Target, a bacterial TusA family sulfurtransferase: MSAPDRPGVTRRLDTRGSYCPRPVIDTDKAMRELAAGEVLEVLADDIGVKLDLPAWCRAHRQRLLAVEEEGRLIRVLIMKVGDSP

Starting binder, a nanobody: EVQLVESGGGVVQPGGSLRLSCVASRIISSLATMAWYRQTPGNQRDWLATILSNGEAVYADSVKGRFTVSRDNAKNTVYLQMNSLRPEDTALYYCRDIDHNYWGQGTLVTVSS

Modelled complex:
Amino acid sequence: MSAPDRPGVTRRLDTRGSYCPRPVIDTDKAMRELAAGEVLEVLADDIGVKLDLPAWCRAHRQRLLAVEEEGRLIRVLIMKVGDSP
Amino acid sequence: EVQLVESGGGVVQPGGSLRLSCVASRIISSLATMAWYRQTPGNQRDWLATILSNGEAVYADSVKGRFTVSRDNAKNTVYLQMNSLRPEDTALYYCRDIDHNYWGQGTLVTVSS
């Protein structure tokens, strides 16, 4: 029983313990599986993700909703806004 | 068990406006991410807009500037204000709880003279 105070997401992808290029590869794969309007949360602890995932979003024309950092945890929210190229 | 109920659909003339409502019956908290979709017979459901629990909204290009999604967390309700309606907006409109993947049964909008 809990009532989390977070935005709802369709899929959570945990890439902690991985580093470049694995988090971006896994994000790309997960995003191809989502439909428009759905939201992916990516958890990471590789600092490179703060640059790489926003760049991935621009390149693939998907909407970056948030990049949040708390200690070593990086949380990235990405919305699927159309078919992936 | 959560039930989403859409309402506010109807027949409207081109250029007209309608406001759709989506009311959650039980568990959907003010923190849920909600979305609107529409569907015509024989086609996939088209995404229209998503609204986050904090009120931030994202729109499909096809409806940007004409449709506005909003929410009233105290009433556990999400709205879709549709302006400048066109015949191609005729469809069954659904709300969806993205986090739990719940769908409503839909409310019909017909834009015709």

The site spans a loop near the target's N terminus (R6 to T10), the stretch from A36 to V39, and a patch made of R63, L65, M79 and V81. The binder initially meets the loop with CDR1 and CDR3 and the patch with CDR2, while its framework residues Y37 and W47 lie against target A36.

All structures and outcomes here are computed, and none is measured. Residues are numbered sequentially along each chain, without an antibody numbering scheme. Each step changes the template, the best design so far, and is compared with it.

## Step 1

What does T50->V/D99->L do in CDR2 and CDR3?

Prediction: A large loss, with no reliable placement on the target. In the template, T50 hydrogen-bonds to the backbone of target G37 and rests on M79, while D99 lies against G8 and hydrogen-bonds to the V9 backbone. Neither new side chain can form hydrogen bonds, so either change could be responsible.

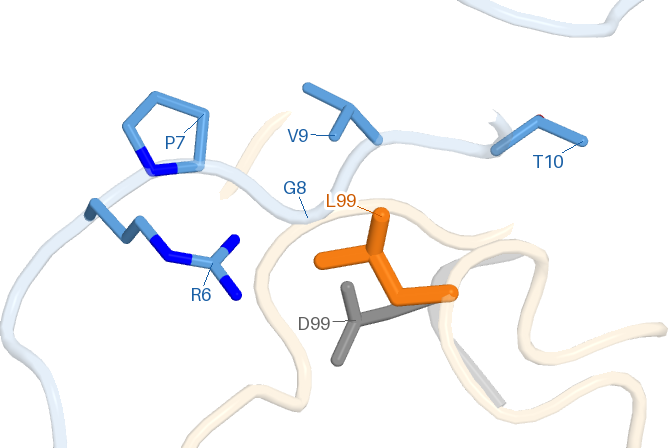
D99->L on the template's pose near target R6 to T10, with the old side chain gray, the new one orange and target residues blue. Only one of the repeated predictions is pictured each time, with dashes for its possible hydrogen bonds; some don't hold up in repeat predictions, and the text doesn't count them.

## Step 2

How does D99->E fare in CDR3?

Prediction: This is a far better predicted binder, and it becomes the template. E99 gives up the hydrogen bond to target V9, but forms a salt bridge with R6 and lies against both G8 and V9. Its neighbor I98 adds contacts with target V9 and V39 and a backbone hydrogen bond to T10. The extra methylene probably lets the acid reach farther and CDR3 settle more closely.

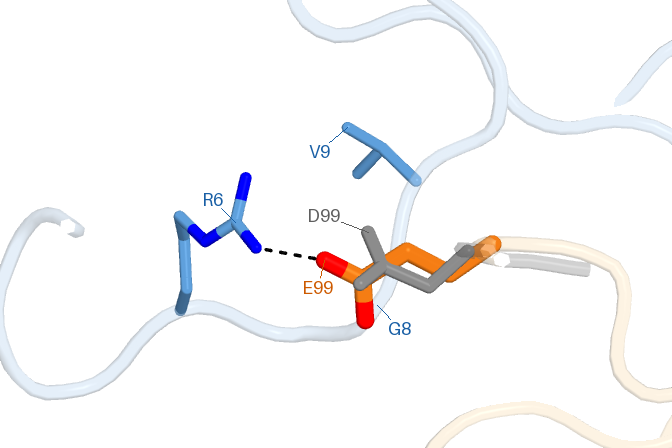
D99->E beside target R6, G8 and V9.

## Step 3

What follows from L52->S/R96->D?

Prediction: The pair brings a large predicted loss and an uncertain binding position. L52, in CDR2, covered target L65, and serine offers much less hydrophobic surface. R96, in CDR3, formed a salt bridge with target E38, where aspartate would set acid against acid. Repulsion is a plausible cause, though the two changes are not separated.

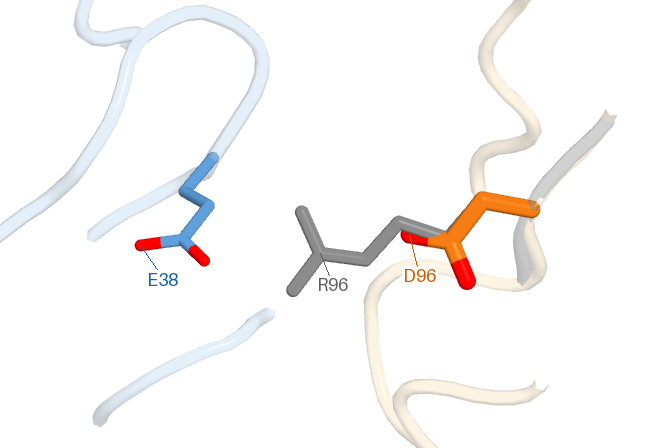
R96->D on the template's pose, with target E38.

## Step 4

How does the binder respond to A32->R/H100->W?

Prediction: A gain, and both changes join E99 in the template. In CDR1, A32 only grazed target G8. R32 lies along P7 and G8 and hydrogen-bonds to the R6 backbone, despite the nearby positive charge of R6. Neither residue at CDR3 position 100 makes lasting contact with the target.

Binder L52 loses its contact with L65, and E99 no longer shows its salt bridge to R6. Fuller coverage of the loop may outweigh these losses, but neither change can be credited alone.

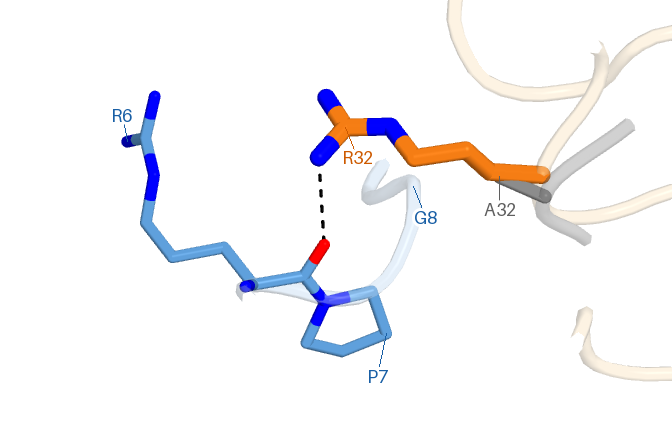
A32->R beside target R6, P7 and G8.

## Step 5

What is the effect of E99->V?

Prediction: The variant is a much poorer predicted binder, without a dependable pose. E99 rested on target G8 and V9. Valine is shorter, branched and uncharged, so it may lack both the reach and the polarity that suit this arginine-flanked loop.

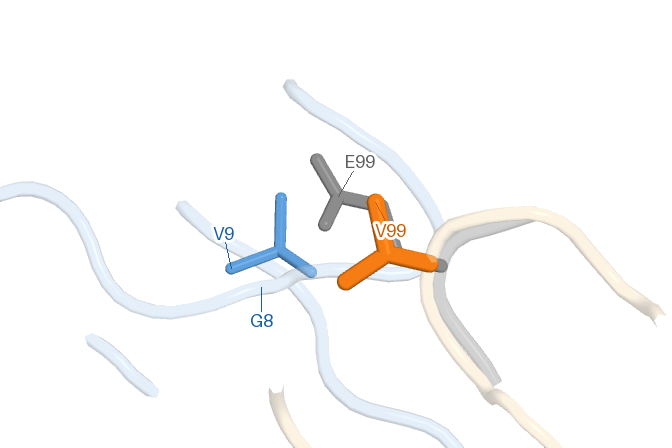
E99->V on the template's pose, with target G8 and V9.

## Step 6

What happens with I98->D in CDR3?

Prediction: A large loss, leaving the complex ill defined. I98 fits against target V9, T10 and V39, and its backbone hydrogen-bonds to T10. Aspartate keeps the backbone groups, but would probably bury a charge on a largely nonpolar surface.

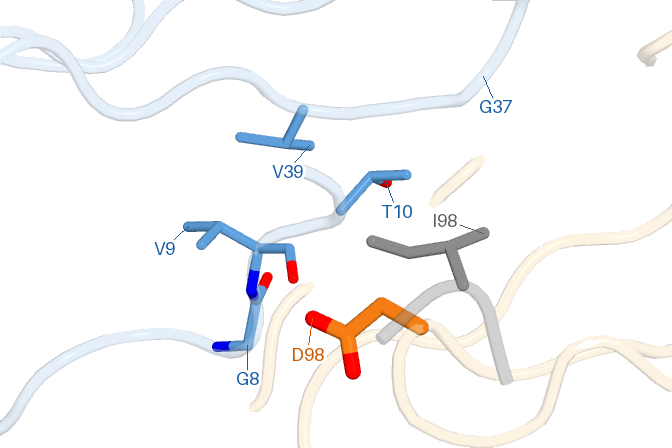
I98->D on the template's pose, with target G8 to T10, G37 and V39.

## Step 7

Where does R32->T/I98->R lead?

Prediction: It leads to a large predicted loss, and the binder finds no clear position. Threonine is probably too short to follow the target's R6 to G8 stretch as R32 did. Arginine at 98 brings a long, charged chain to the spot isoleucine filled beside V9 and V39. This step cannot apportion the loss between them.

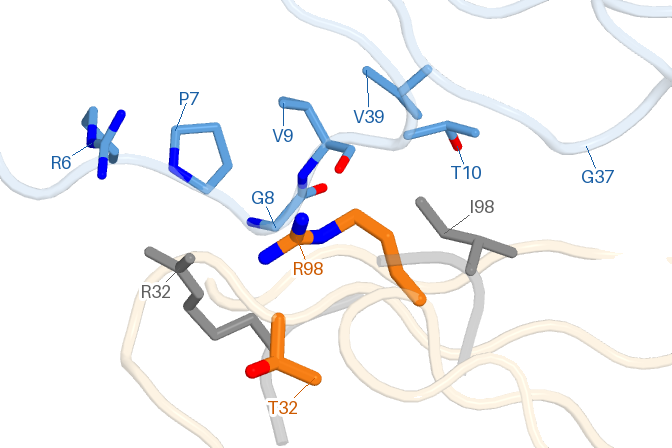
R32->T/I98->R on the template's pose, with target R6 to T10, G37 and V39.

## Step 8

How does R96->I turn out?

Prediction: A far poorer predicted binder, whose placement is unresolved. R96 both leaned on target E38 and paired with its charge, and isoleucine cannot form that salt bridge. Since no acid is introduced here, losing the arginine appears costly even without repulsion.

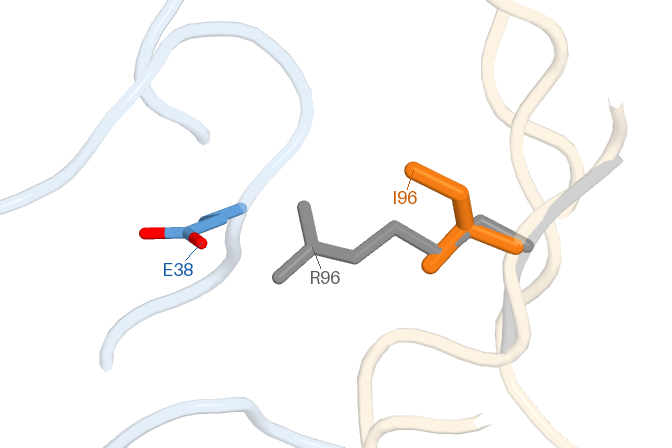
R96->I on the template's pose, with target E38.

## Step 9

What comes of V58->W/R96->G?

Prediction: The predicted loss is large, and no trustworthy pose emerges. V58, in CDR2, sat against target R63 and M79, where tryptophan may be too bulky. Glycine removes the side chain that paired with target E38. Step 8 suggests that this could suffice, so the effect of W58 remains unknown.

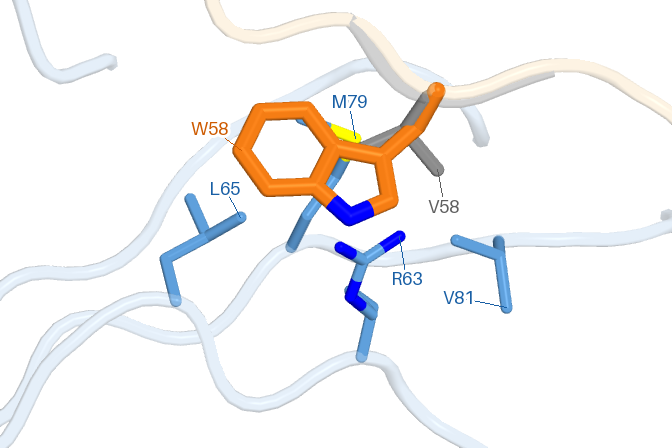
V58->W on the template's pose, with target R63, L65, M79 and V81.

## Step 10

What does T50->W/I98->L do?

Prediction: A large loss, with the binder's position in doubt. Tryptophan puts a large ring where the small T50 met target G37 and M79. Leucine keeps position 98 hydrophobic but alters the shape presented to V9, T10 and V39. Crowding at 50 seems the likelier problem, though neither change is isolated.

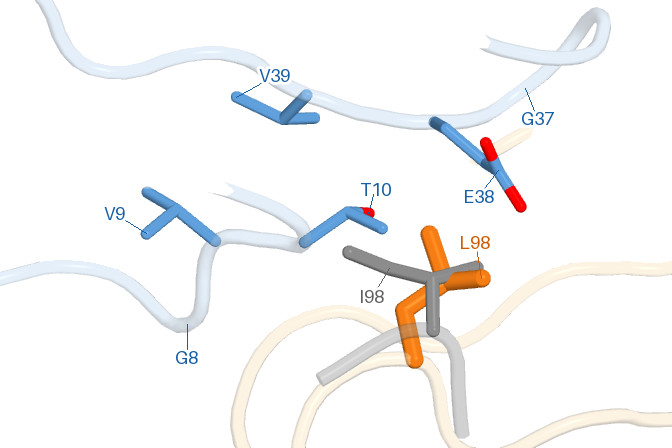
I98->L on the template's pose, with target G8 to T10 and G37 to V39.

## Step 11

How does T33->R/E56->D perform?

Prediction: These changes make a much poorer predicted binder with no convincing interface. T33, in CDR1, sat close to target G8 and hydrogen-bonded to its backbone, an approach that arginine may be too large for. E56, in CDR2, forms a salt bridge with target R63 in the template, and the shorter aspartate may not reach. Either could explain the result.

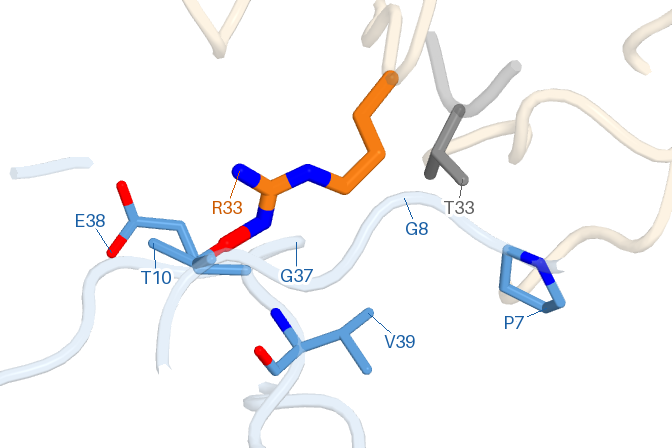
T33->R near target P7, G8, T10 and G37 to V39.

## Step 12

What is the result of T50->Y?

Prediction: A large predicted loss, without a well-defined complex. Tyrosine retains a hydroxyl, but carries it at the far end of a ring. It probably cannot reproduce threonine's short reach to the target G37 backbone while fitting beside M79.

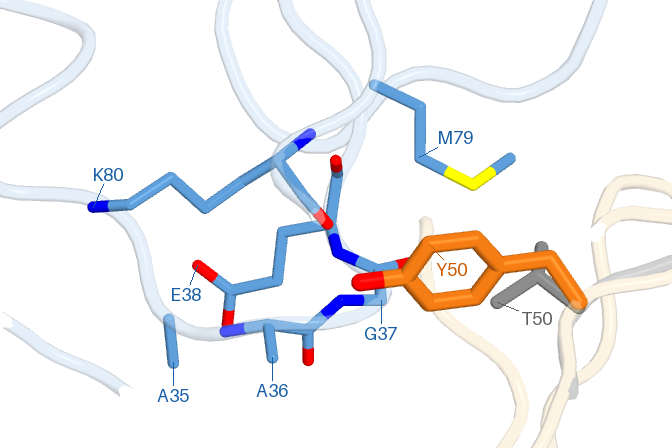
T50->Y on the template's pose, with target A35 to E38, M79 and K80.

## Step 13

What does I98->R do by itself?

Prediction: The loss is again large and the pose unreliable. This change is therefore enough to account for step 7, which leaves the effect of T32 open. Both charges have now fared badly at 98, suggesting that target V9, T10 and V39 favor a nonpolar partner.

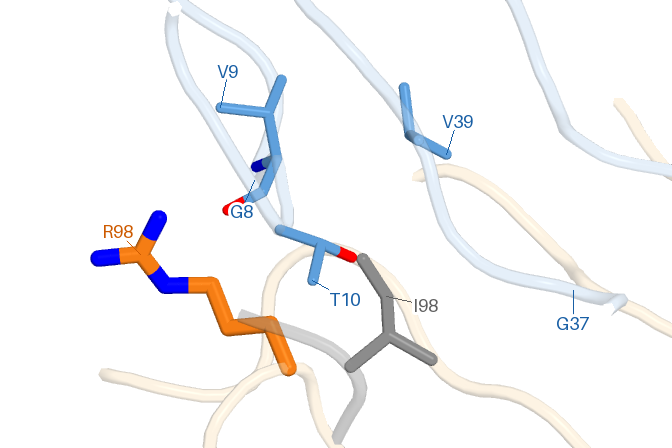
I98->R on the template's pose, with target G8 to T10, G37 and V39.

## Step 14

What happens with R32->W/E99->Y?

Prediction: A far poorer predicted binder that cannot be placed with confidence. R32 and E99 both lay along the target loop, together covering R6 to V9. Two aromatic rings may crowd it, or losing the acid may be enough, as step 5 hints.

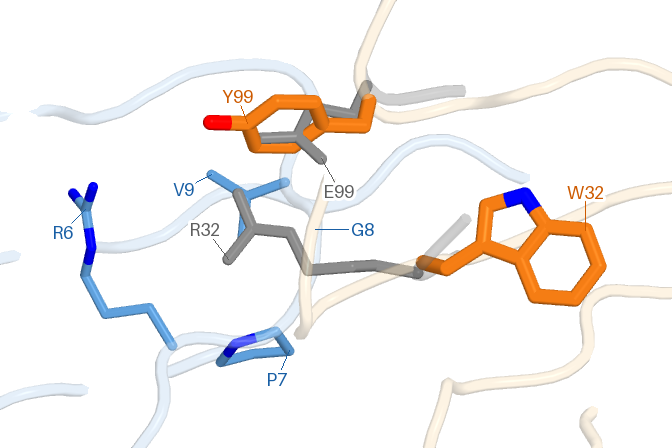
R32->W/E99->Y on the template's pose, with target R6 to V9.

## Step 15

How does V58->R fare?

Prediction: It produces a large predicted loss and no stable placement. Valine offered a compact nonpolar surface to target R63 and M79. Arginine adds length and a positive charge next to R63, so crowding and repulsion are both plausible.

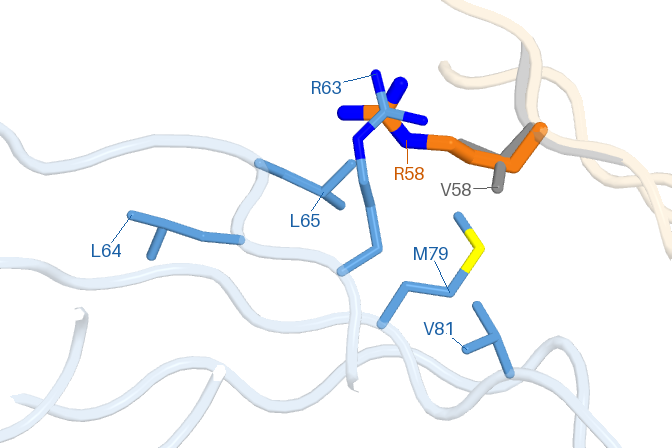
V58->R on the template's pose, with target R63 to L65, M79 and V81.

## Step 16

What follows from T50->Q?

Prediction: Another large loss, with the pose uncertain. Glutamine can form hydrogen bonds, but is longer than the threonine that met target G37 and M79. Together with step 12, this suggests that polarity is not enough and the side chain must also be short.

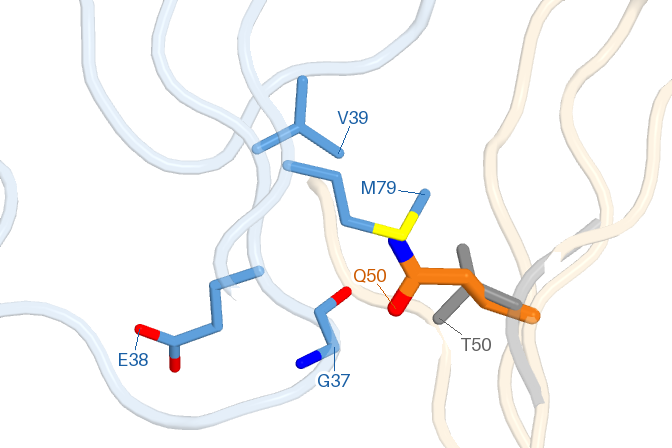
T50->Q on the template's pose, with target G37 to V39 and M79.

## Step 17

What is the effect of R32->F?

Prediction: Essentially no change, so the template keeps R32. Phenylalanine still rests on target P7, losing the G8 contact and the hydrogen bond to R6 but also the like charge beside R6. Meanwhile, binder E99 gains a hydrogen bond to the G8 backbone and a salt bridge with target R12. These shifts may cancel, and arginine appears dispensable at 32.

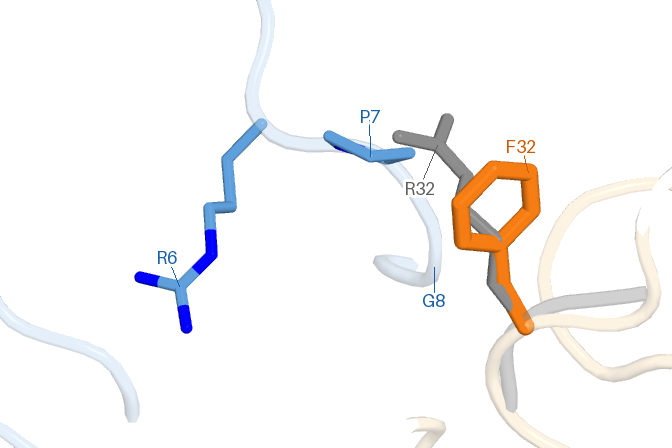
R32->F beside target R6, P7 and G8.

## What this target wants

The best design comes from step 4. It carries A32->R/D99->E/H100->W and is a far better predicted binder than the start, with a confidently modelled interface.

Final binder: EVQLVESGGGVVQPGGSLRLSCVASRIISSLRTMAWYRQTPGNQRDWLATILSNGEAVYADSVKGRFTVSRDNAKNTVYLQMNSLRPEDTALYYCRDIEWNYWGQGTLVTVSS

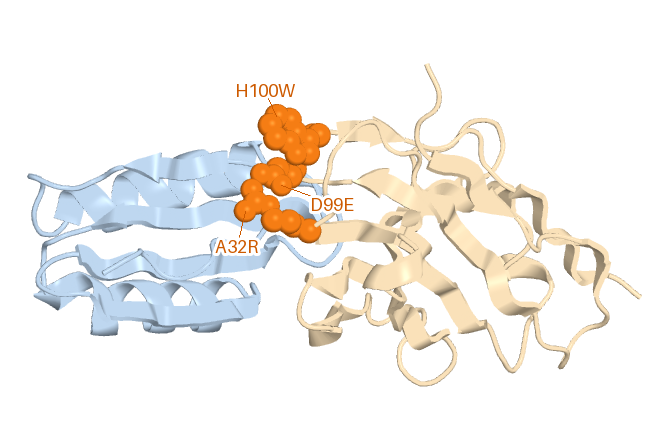
The whole final complex, with the target pale blue, the binder pale orange and the side chains that differ from the start as orange spheres.

In CDR3, the predictions favor positively charged R96 opposite target E38, hydrophobic I98 against V9, T10 and V39, and the long acid E99 along G8 and V9. In CDR2, they favor small, polar T50 at target G37 and M79, and compact, nonpolar V58 beside R63 and M79. In CDR1, arginine and phenylalanine serve about equally at 32, both covering target P7.

Binder T33 and Y37 also hydrogen-bond to the target backbone, E56 pairs with R63, and W47 covers A36, G37, M79 and V81. None of these was changed alone, so their individual importance is untested.

The predictions argue against removing the positive charge at 96, placing either charge at 98, using valine at 99, enlarging 50, or putting arginine at 58.